Designing a helical minibinder against a Bacteroidota nucleotidyltransferase domain

How does a small helical protein hold on to a surface that is both greasy and charged? That was the problem posed by this site on a nucleotidyltransferase domain-containing protein from Bacteroidota. A helix displayed leucine and methionine side chains among acidic residues, then gave way to a loop rich in rings. A binder had to cover the nonpolar patches without stranding the charges beside them.

The target sequence: MNQFGLSDQNMKEITEVLERYPQVHKAVIYGSRATGTYRPGSDIDLTLFGDESLTRDVLLMIMSDIEDTWIPHFVDLSIFDHIQNEALKEKISRQGKVFYEKKKMDSAARADQSA

The starting binder, 65 residues long: NRKLRAKRLERLMKRLVAELERSKVDEELREAAEEALESFDPEGDIEPHRAMARYLIERFIEARQ

A model of the two together, with the target as the first chain:
Amino acid sequence: MNQFGLSDQNMKEITEVLERYPQVHKAVIYGSRATGTYRPGSDIDLTLFGDESLTRDVLLMIMSDIEDTWIPHFVDLSIFDHIQNEALKEKISRQGKVFYEKKKMDSAARADQSA
Amino acid sequence: NRKLRAKRLERLMKRLVAELERSKVDEELREAAEEALESFDPEGDIEPHRAMARYLIERFIEARQ
Repeated sequence: MNQFGLSDQNMKEITEVLERYPQVHKAVIYGSRATGTYRPGSDIDLTLFGDESLTRDVLLMIMSDIEDTWIPHFVDLSIFDHIQNEALKEKISRQGKVFYEKKKMDSAARADQSA
Repeated sequence: NRKLRAKRLERLMKRLVAELERSKVDEELREAAEEALESFDPEGDIEPHRAMARYLIERFIEARQ
């Protein structure tokens, strides 16, 4: 169990879904799992960060992919920039913790440019 | 946990209906999503509704391209 009360398997199932979507640059967990006040059945509250390509359509596809997992939790998903409630955005900024960050291409892995 | 999976799918379908209402892209698609939600039985086999939800999402995205 990690700091959020999630197993390595739980983390892997969610992050593997997020990795399918290059539009998702970062996911931040907030709420009880971010503050350590969760119960075993507590929701997983995630908000997603990206540029203009991170649309509601992409969010719907992510939600659908989560339904194909075996995660035994509710996963509440949102796009941070689309949240209208300013108090909620402040709460996320204050208490939120990075859950997932898109891997960038490591320059040490070098693309083969000689053909 | 079957009960949690049914509740999650219900939340997804409600979100889909809300997005279809917001977009006004296709009245028939919105009606199909609403009918799917109305017929949803969380105590029954949820796999047909999971497949329908994915289908409707894909149609919704296609309709706006």

The binder's first helix ran from the target's loop, at W70, P72 and F74, past M63 to L60 and R56. Its third helix lay along the target's D57, L60, M61, S64 and D65. Every structure and effect described here came from comparing computed models, and none was measured. A script chose the substitutions, and each variant was built on and compared with the best design so far, the incumbent.

We begin with F60Y, in the binder's third helix, where phenylalanine rested against the target's L60. With this substitution applied, predicted binding was maintained. Tyrosine kept the same contact, and its hydroxyl found no partner on the target, so it apparently added little to the ring. The starting design remained the incumbent.

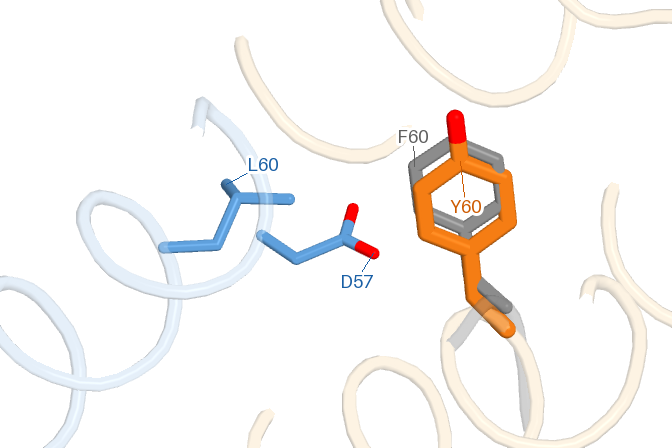
F60Y beside the target's D57 and L60, with the old side chain in gray, the new one in orange and target residues in blue. The close-ups each come from a single predicted structure, whose polar contacts are dashed; some don't hold up in repeat predictions, and the text doesn't count them.

R8T changed a well-connected residue in the first helix. The arginine hydrogen-bonded to the target's backbone at I66, I71 and H73, lay against E67 and F74, and formed a salt bridge with E67. The computed binding call was no change, and the incumbent stayed. Threonine only touched E67, and a few packing contacts disappeared elsewhere, but the binder's R50 picked up a salt bridge to E67. That may have compensated in part.

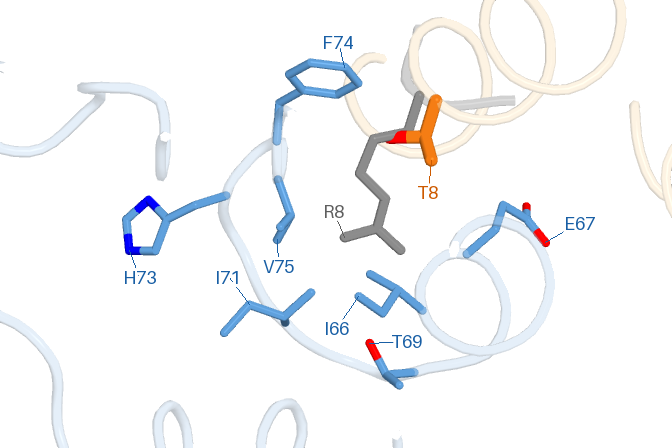
R8T with the target's I66, E67, T69, I71, H73, F74 and V75.

One turn along came L12E, at a leucine that sat against the target's M63 and S64. Affinity was predicted to decrease sharply, and the variant was dropped. It could not be placed reliably on the target, so there were no new contacts to read. Burying a carboxylate against methionine, close to the acidic E67, would plausibly carry a heavy cost.

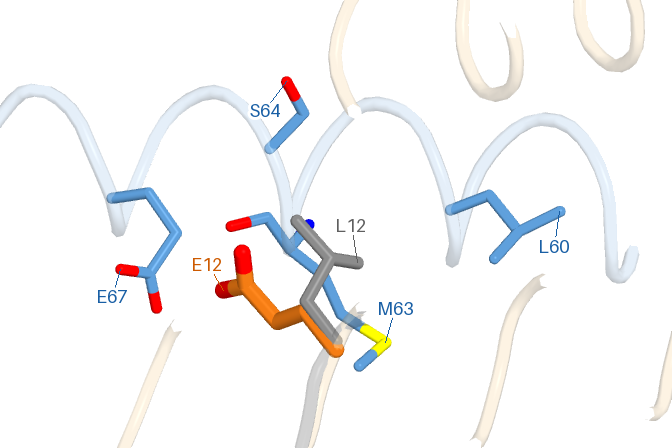
L12E, laid onto the earlier design's pose, with the target's L60, M63, S64 and E67.

L9R replaced a binder leucine that only grazed the target's E67. The modelled bottom line was much poorer binding, with no dependable bound arrangement, and the variant was set aside. So faint a contact did not explain the loss. Perhaps the leucine supported the binder's own fold, or another positive charge crowded an arginine-rich helix.

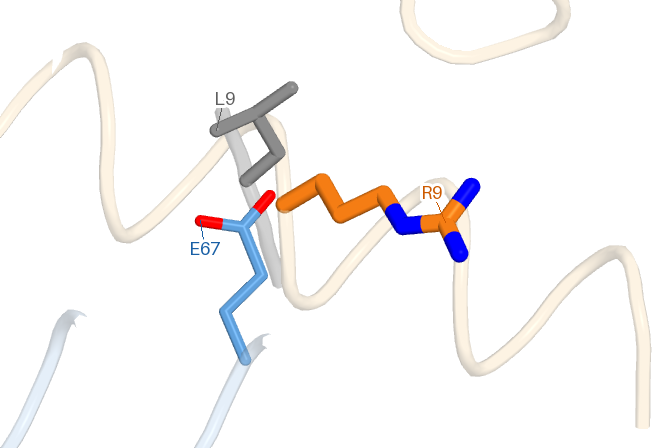
L9R near the target's E67.

K7R exchanged one positive side chain for another where the binder's lysine leaned on the target's F74. Its predicted binding was judged equivalent, leaving the incumbent in place. Arginine made no lasting contact with the target, and the binder's L12 and I57 each lost a packing partner. The lysine's touch on F74 therefore seemed dispensable.

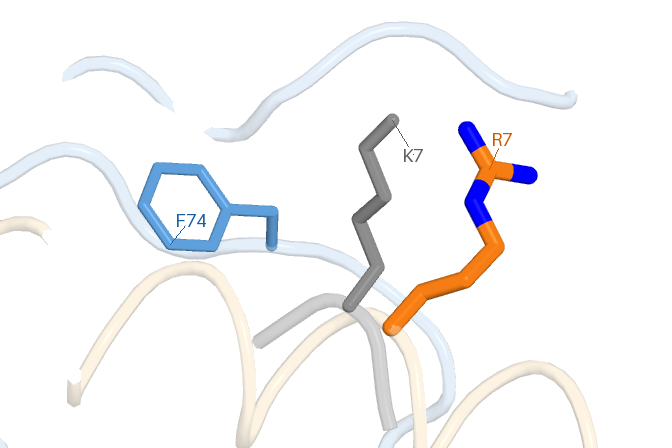
K7R beside the target's F74.

R64T altered the end of the third helix, where arginine formed a salt bridge with the target's D57. With threonine there, binding was expected to hold steady, and the substitution was not adopted. The hydroxyl hydrogen-bonded to D57, while the binder's R8 lost its bond to the H73 backbone. A small neutral donor could apparently stand in for the charge.

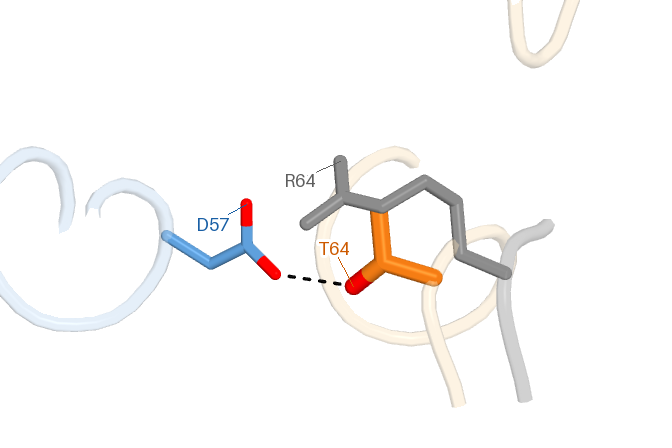
R64T beside the target's D57.

K24G removed a lysine from a binder loop that had no persistent contact with the target. The predicted call was no change. Glycine made no contact either, as suited a position away from the interface, and the incumbent stood.

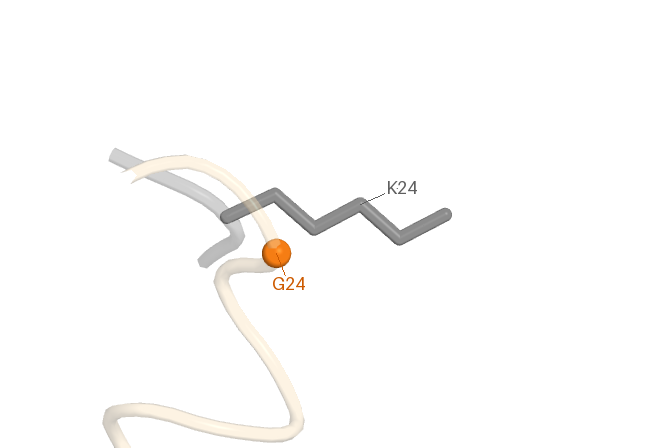
K24G, with no target residue close enough to be drawn.

L4F+K24G+P48A combined that loop substitution with one in each contacting helix. The binder's L4 lay against the target's P72 and F74, while K24 and P48 had no regular partners there. Affinity was predicted to stay put, and none of the three was kept. Phenylalanine reached the target's H73 as well, G24 and A48 stayed clear, and the binder's I57 lost the target's M61. Touching more of the loop brought no evident advantage in this combination.

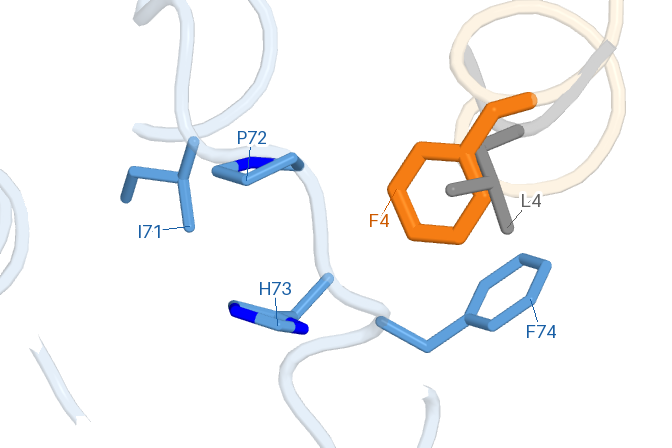
L4F with the target's I71, P72, H73 and F74.

R8Y+R50K+R64F changed three binder arginines at once. R8 held its network around the target's loop and E67, R50 bonded to the E67 backbone, and R64 paired with D57. The computed bottom line was far poorer binding, without a credible pose, so the variant was discarded. Since positions 8 and 64 had each tolerated threonine, the trouble may have been the bulky rings or the combined loss of arginines. No single substitution could be blamed.

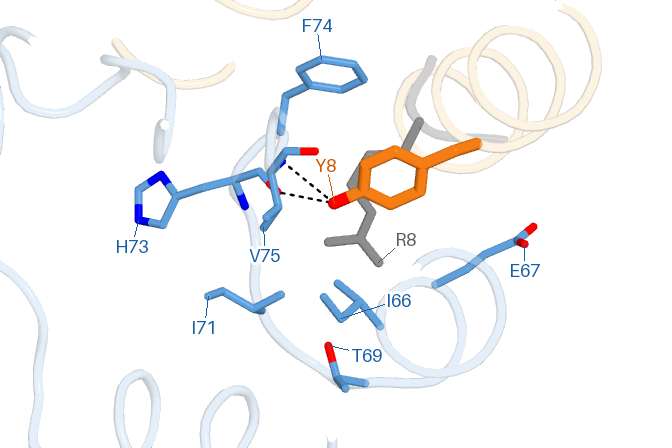
R8Y with the target's I66, E67, T69, I71, H73, F74 and V75.

L4I swapped the binder leucine lying on the target's P72 and F74 for its isomer. Predicted binding was judged better, and this variant became the incumbent. Isoleucine kept both contacts and added H73. Phenylalanine had reached the same three residues in a variant that gained nothing, so the difference may have lain in how the compact, branched side chain fitted the loop.

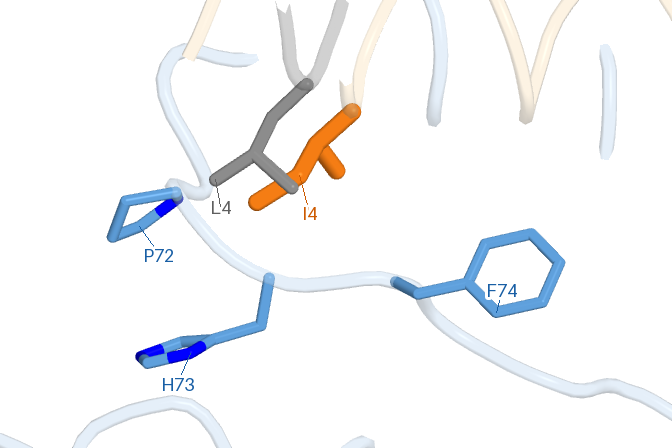
L4I with the target's P72, H73 and F74.

R64Y put a phenol in place of the binder arginine paired with the target's D57. With it applied, modelled binding was reduced, and the L4I design remained the incumbent. Tyrosine hardly reached D57. The binder's R5 and R15 gained bonds to the target's backbone at E67 and L77, without rescuing the result. Unlike threonine, the large ring seemed unable to offer the aspartate a useful partner.

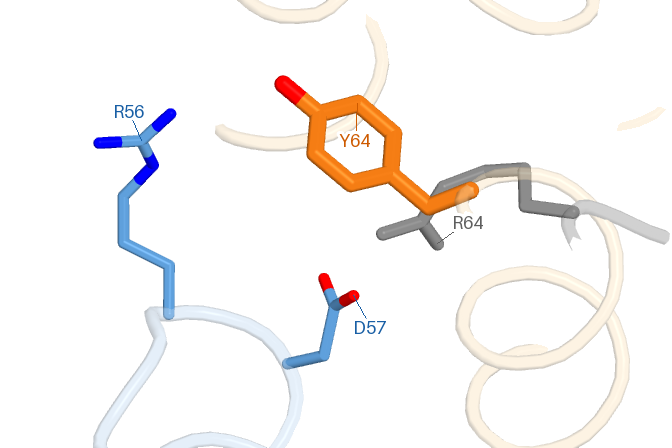
R64Y with the target's R56 and D57.

In L12M+L16N+R64N, the binder's original L12 contacted the target's M63 and S64, L16 brushed L60, and R64 paired with D57. The predicted call was a large loss, and no trustworthy pose emerged. Asparagine at 16 may have weakened both the helix and its nonpolar face, but the three effects could not be separated. None was carried forward.

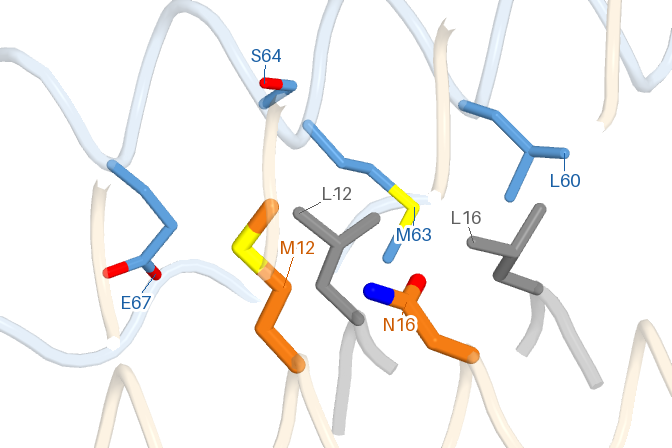
L12M+L16N with the target's L60, M63, S64 and E67.

I57L concerned a third-helix isoleucine that, in the incumbent, rested on the target's L60. Affinity was expected to decrease, and the variant was not kept. Yet leucine retained L60 and also reached the target's M61. The contacts offered no explanation for this result.

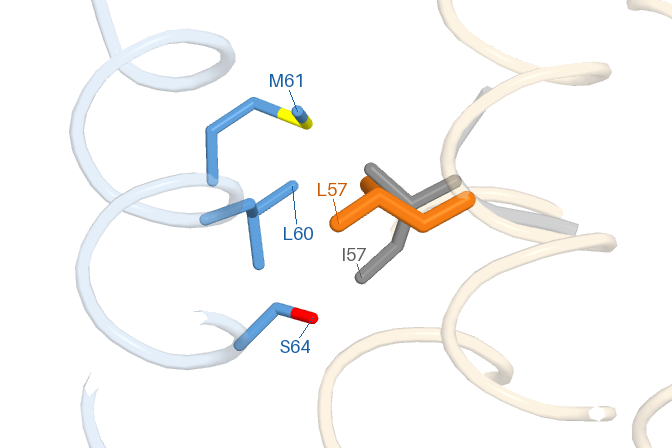
I57L with the target's L60, M61 and S64.

L12F+I57L+I61V reshaped three nonpolar binder residues together. L12 had lain against the target's M63 and S64, I57 against L60, and I61 against D57 and M61. The bottom line was improved predicted binding, and all three entered the new incumbent. F12 extended to the target's E67, L57 added M61, and V61 kept only D57, while the binder's R54 settled against S64. Because I57L had fared worse alone, the gain presumably required one or both of its companions. The ring may have covered the target's helix more fully, or valine may have made room for leucine.

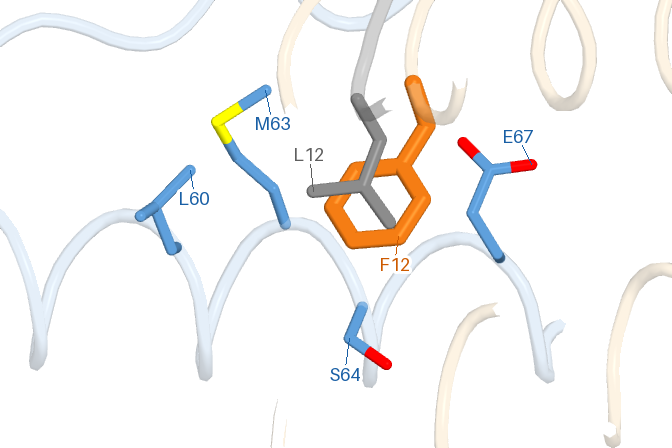
L12F with the target's L60, M63, S64 and E67.

R15A shortened a binder arginine that lay across the target's M63 but also placed its charge near the target's R56. Its computed binding was judged far worse, and the incumbent stood. Alanine scarcely met L60 and M63, although the binder's F12 gained contact with L60. Covering M63 with arginine's long hydrocarbon stem was probably worth more than relieving any repulsion.

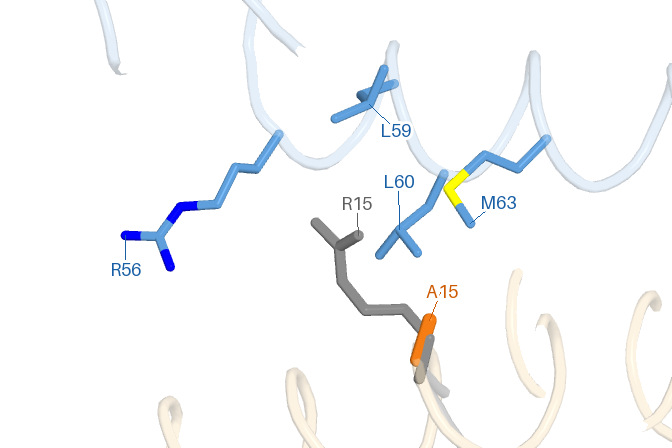
R15A with the target's R56, L59, L60 and M63.

R5L changed a binder arginine that lay on the target's W70 and, in the incumbent, hydrogen-bonded to the T69 backbone. With leucine there, predicted binding was enhanced, and the substitution joined the incumbent. The hydrogen bond was gone, but the W70 contact survived. Leucine likely gave the indole a better nonpolar partner, with less flexibility to surrender and no charge to strip of water.

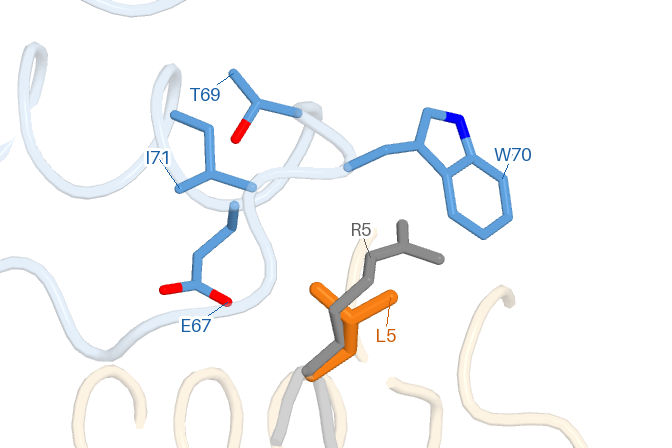
R5L with the target's E67, T69, W70 and I71.

K14Q+E19D+F60Y touched both contacting helices. The binder's K14 had no stable target contact, E19 lay against the target's R56 and L60 while salt-bridging R56, and F60 now only skimmed D57 and L60. The modelled call was a large loss, so the incumbent was retained. Q14 stayed clear, Y60 packed against the target's L60, and D19 kept the salt bridge but lost the packing. The binder's R54 gained a bridge to D68 but stopped packing against S64, R11 lost its bridge to D76, and R50 lost its packing on E67. This variant alone could not assign the cause.

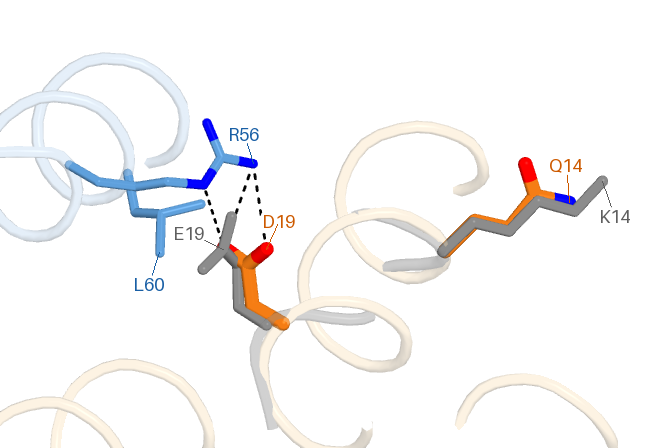
E19D+K14Q with the target's R56 and L60.

R64H offered an imidazole in place of the binder arginine that salt-bridged the target's D57. Affinity was predicted to decrease, and the variant was passed over. Histidine both touched and hydrogen-bonded to D57, while the binder's R11 lost its bridge to D76. A hydrogen bond had apparently sufficed with threonine, so the ring may have fitted poorly, as tyrosine's seemed to.

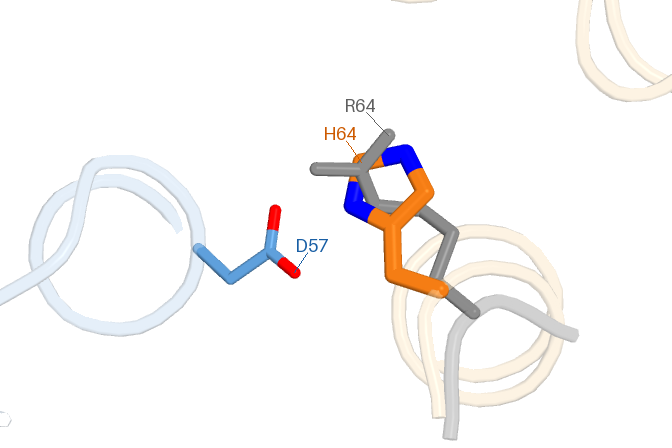
R64H beside the target's D57.

E19D by itself removed one methylene from the binder glutamate that lay against the target's R56 and L60 and paired with R56. The computed bottom line was far poorer binding, and the incumbent stayed. Aspartate preserved the salt bridge but lost both packing contacts, and the binder's R50 no longer packed on E67. Charge alone thus seemed insufficient: glutamate's reach, and perhaps its greater ease in a helix, mattered too. This substitution could also have accounted for the loss with K14Q+E19D+F60Y.

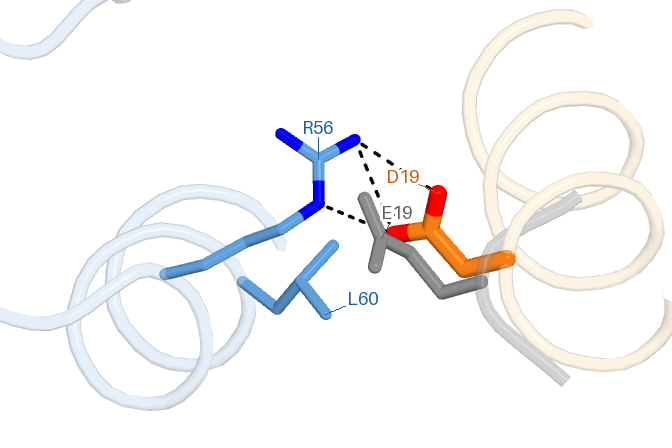
E19D with the target's R56 and L60.

The best design overall carried L4I+R5L+L12F+I57L+I61V. It was predicted to bind far better than the start, with a confidently modelled interface.

Its sequence: NRKILAKRLERFMKRLVAELERSKVDEELREAAEEALESFDPEGDIEPHRAMARYLLERFVEARQ

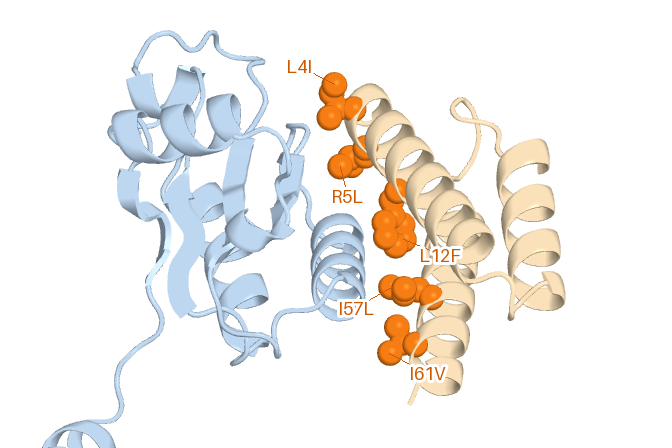
The final complex, with the target in pale blue, the binder in pale orange and the side chains that differ from the start as orange spheres.

What, then, did this target want? The predictions favored well-fitted nonpolar side chains at its loop: isoleucine at binder position 4 against P72 and H73, and leucine at 5 against W70. Along the target's helix, they favored F12 over M63, S64 and E67, together with L57 and V61 over the patch formed by D57, L60 and M61, a trio supported only as a set. They also favored long charged side chains that packed against the surface, with binder R15 across M63 and E19 against R56 and L60.

Binder arginines at 8, 11, 50, 54 and 64 supplied polar contacts to the target's loop backbone and to E67, D76, D65 and D57, though threonine was tolerated at 8 or 64 in the starting design. The changes to avoid, by these predictions, were glutamate at 12, arginine at 9, shortening 15 or 19, a ring at 64, I57L alone, and replacing arginines 8, 50 and 64 together. Throughout, the fit of a side chain seemed a better guide than the number of target residues it touched.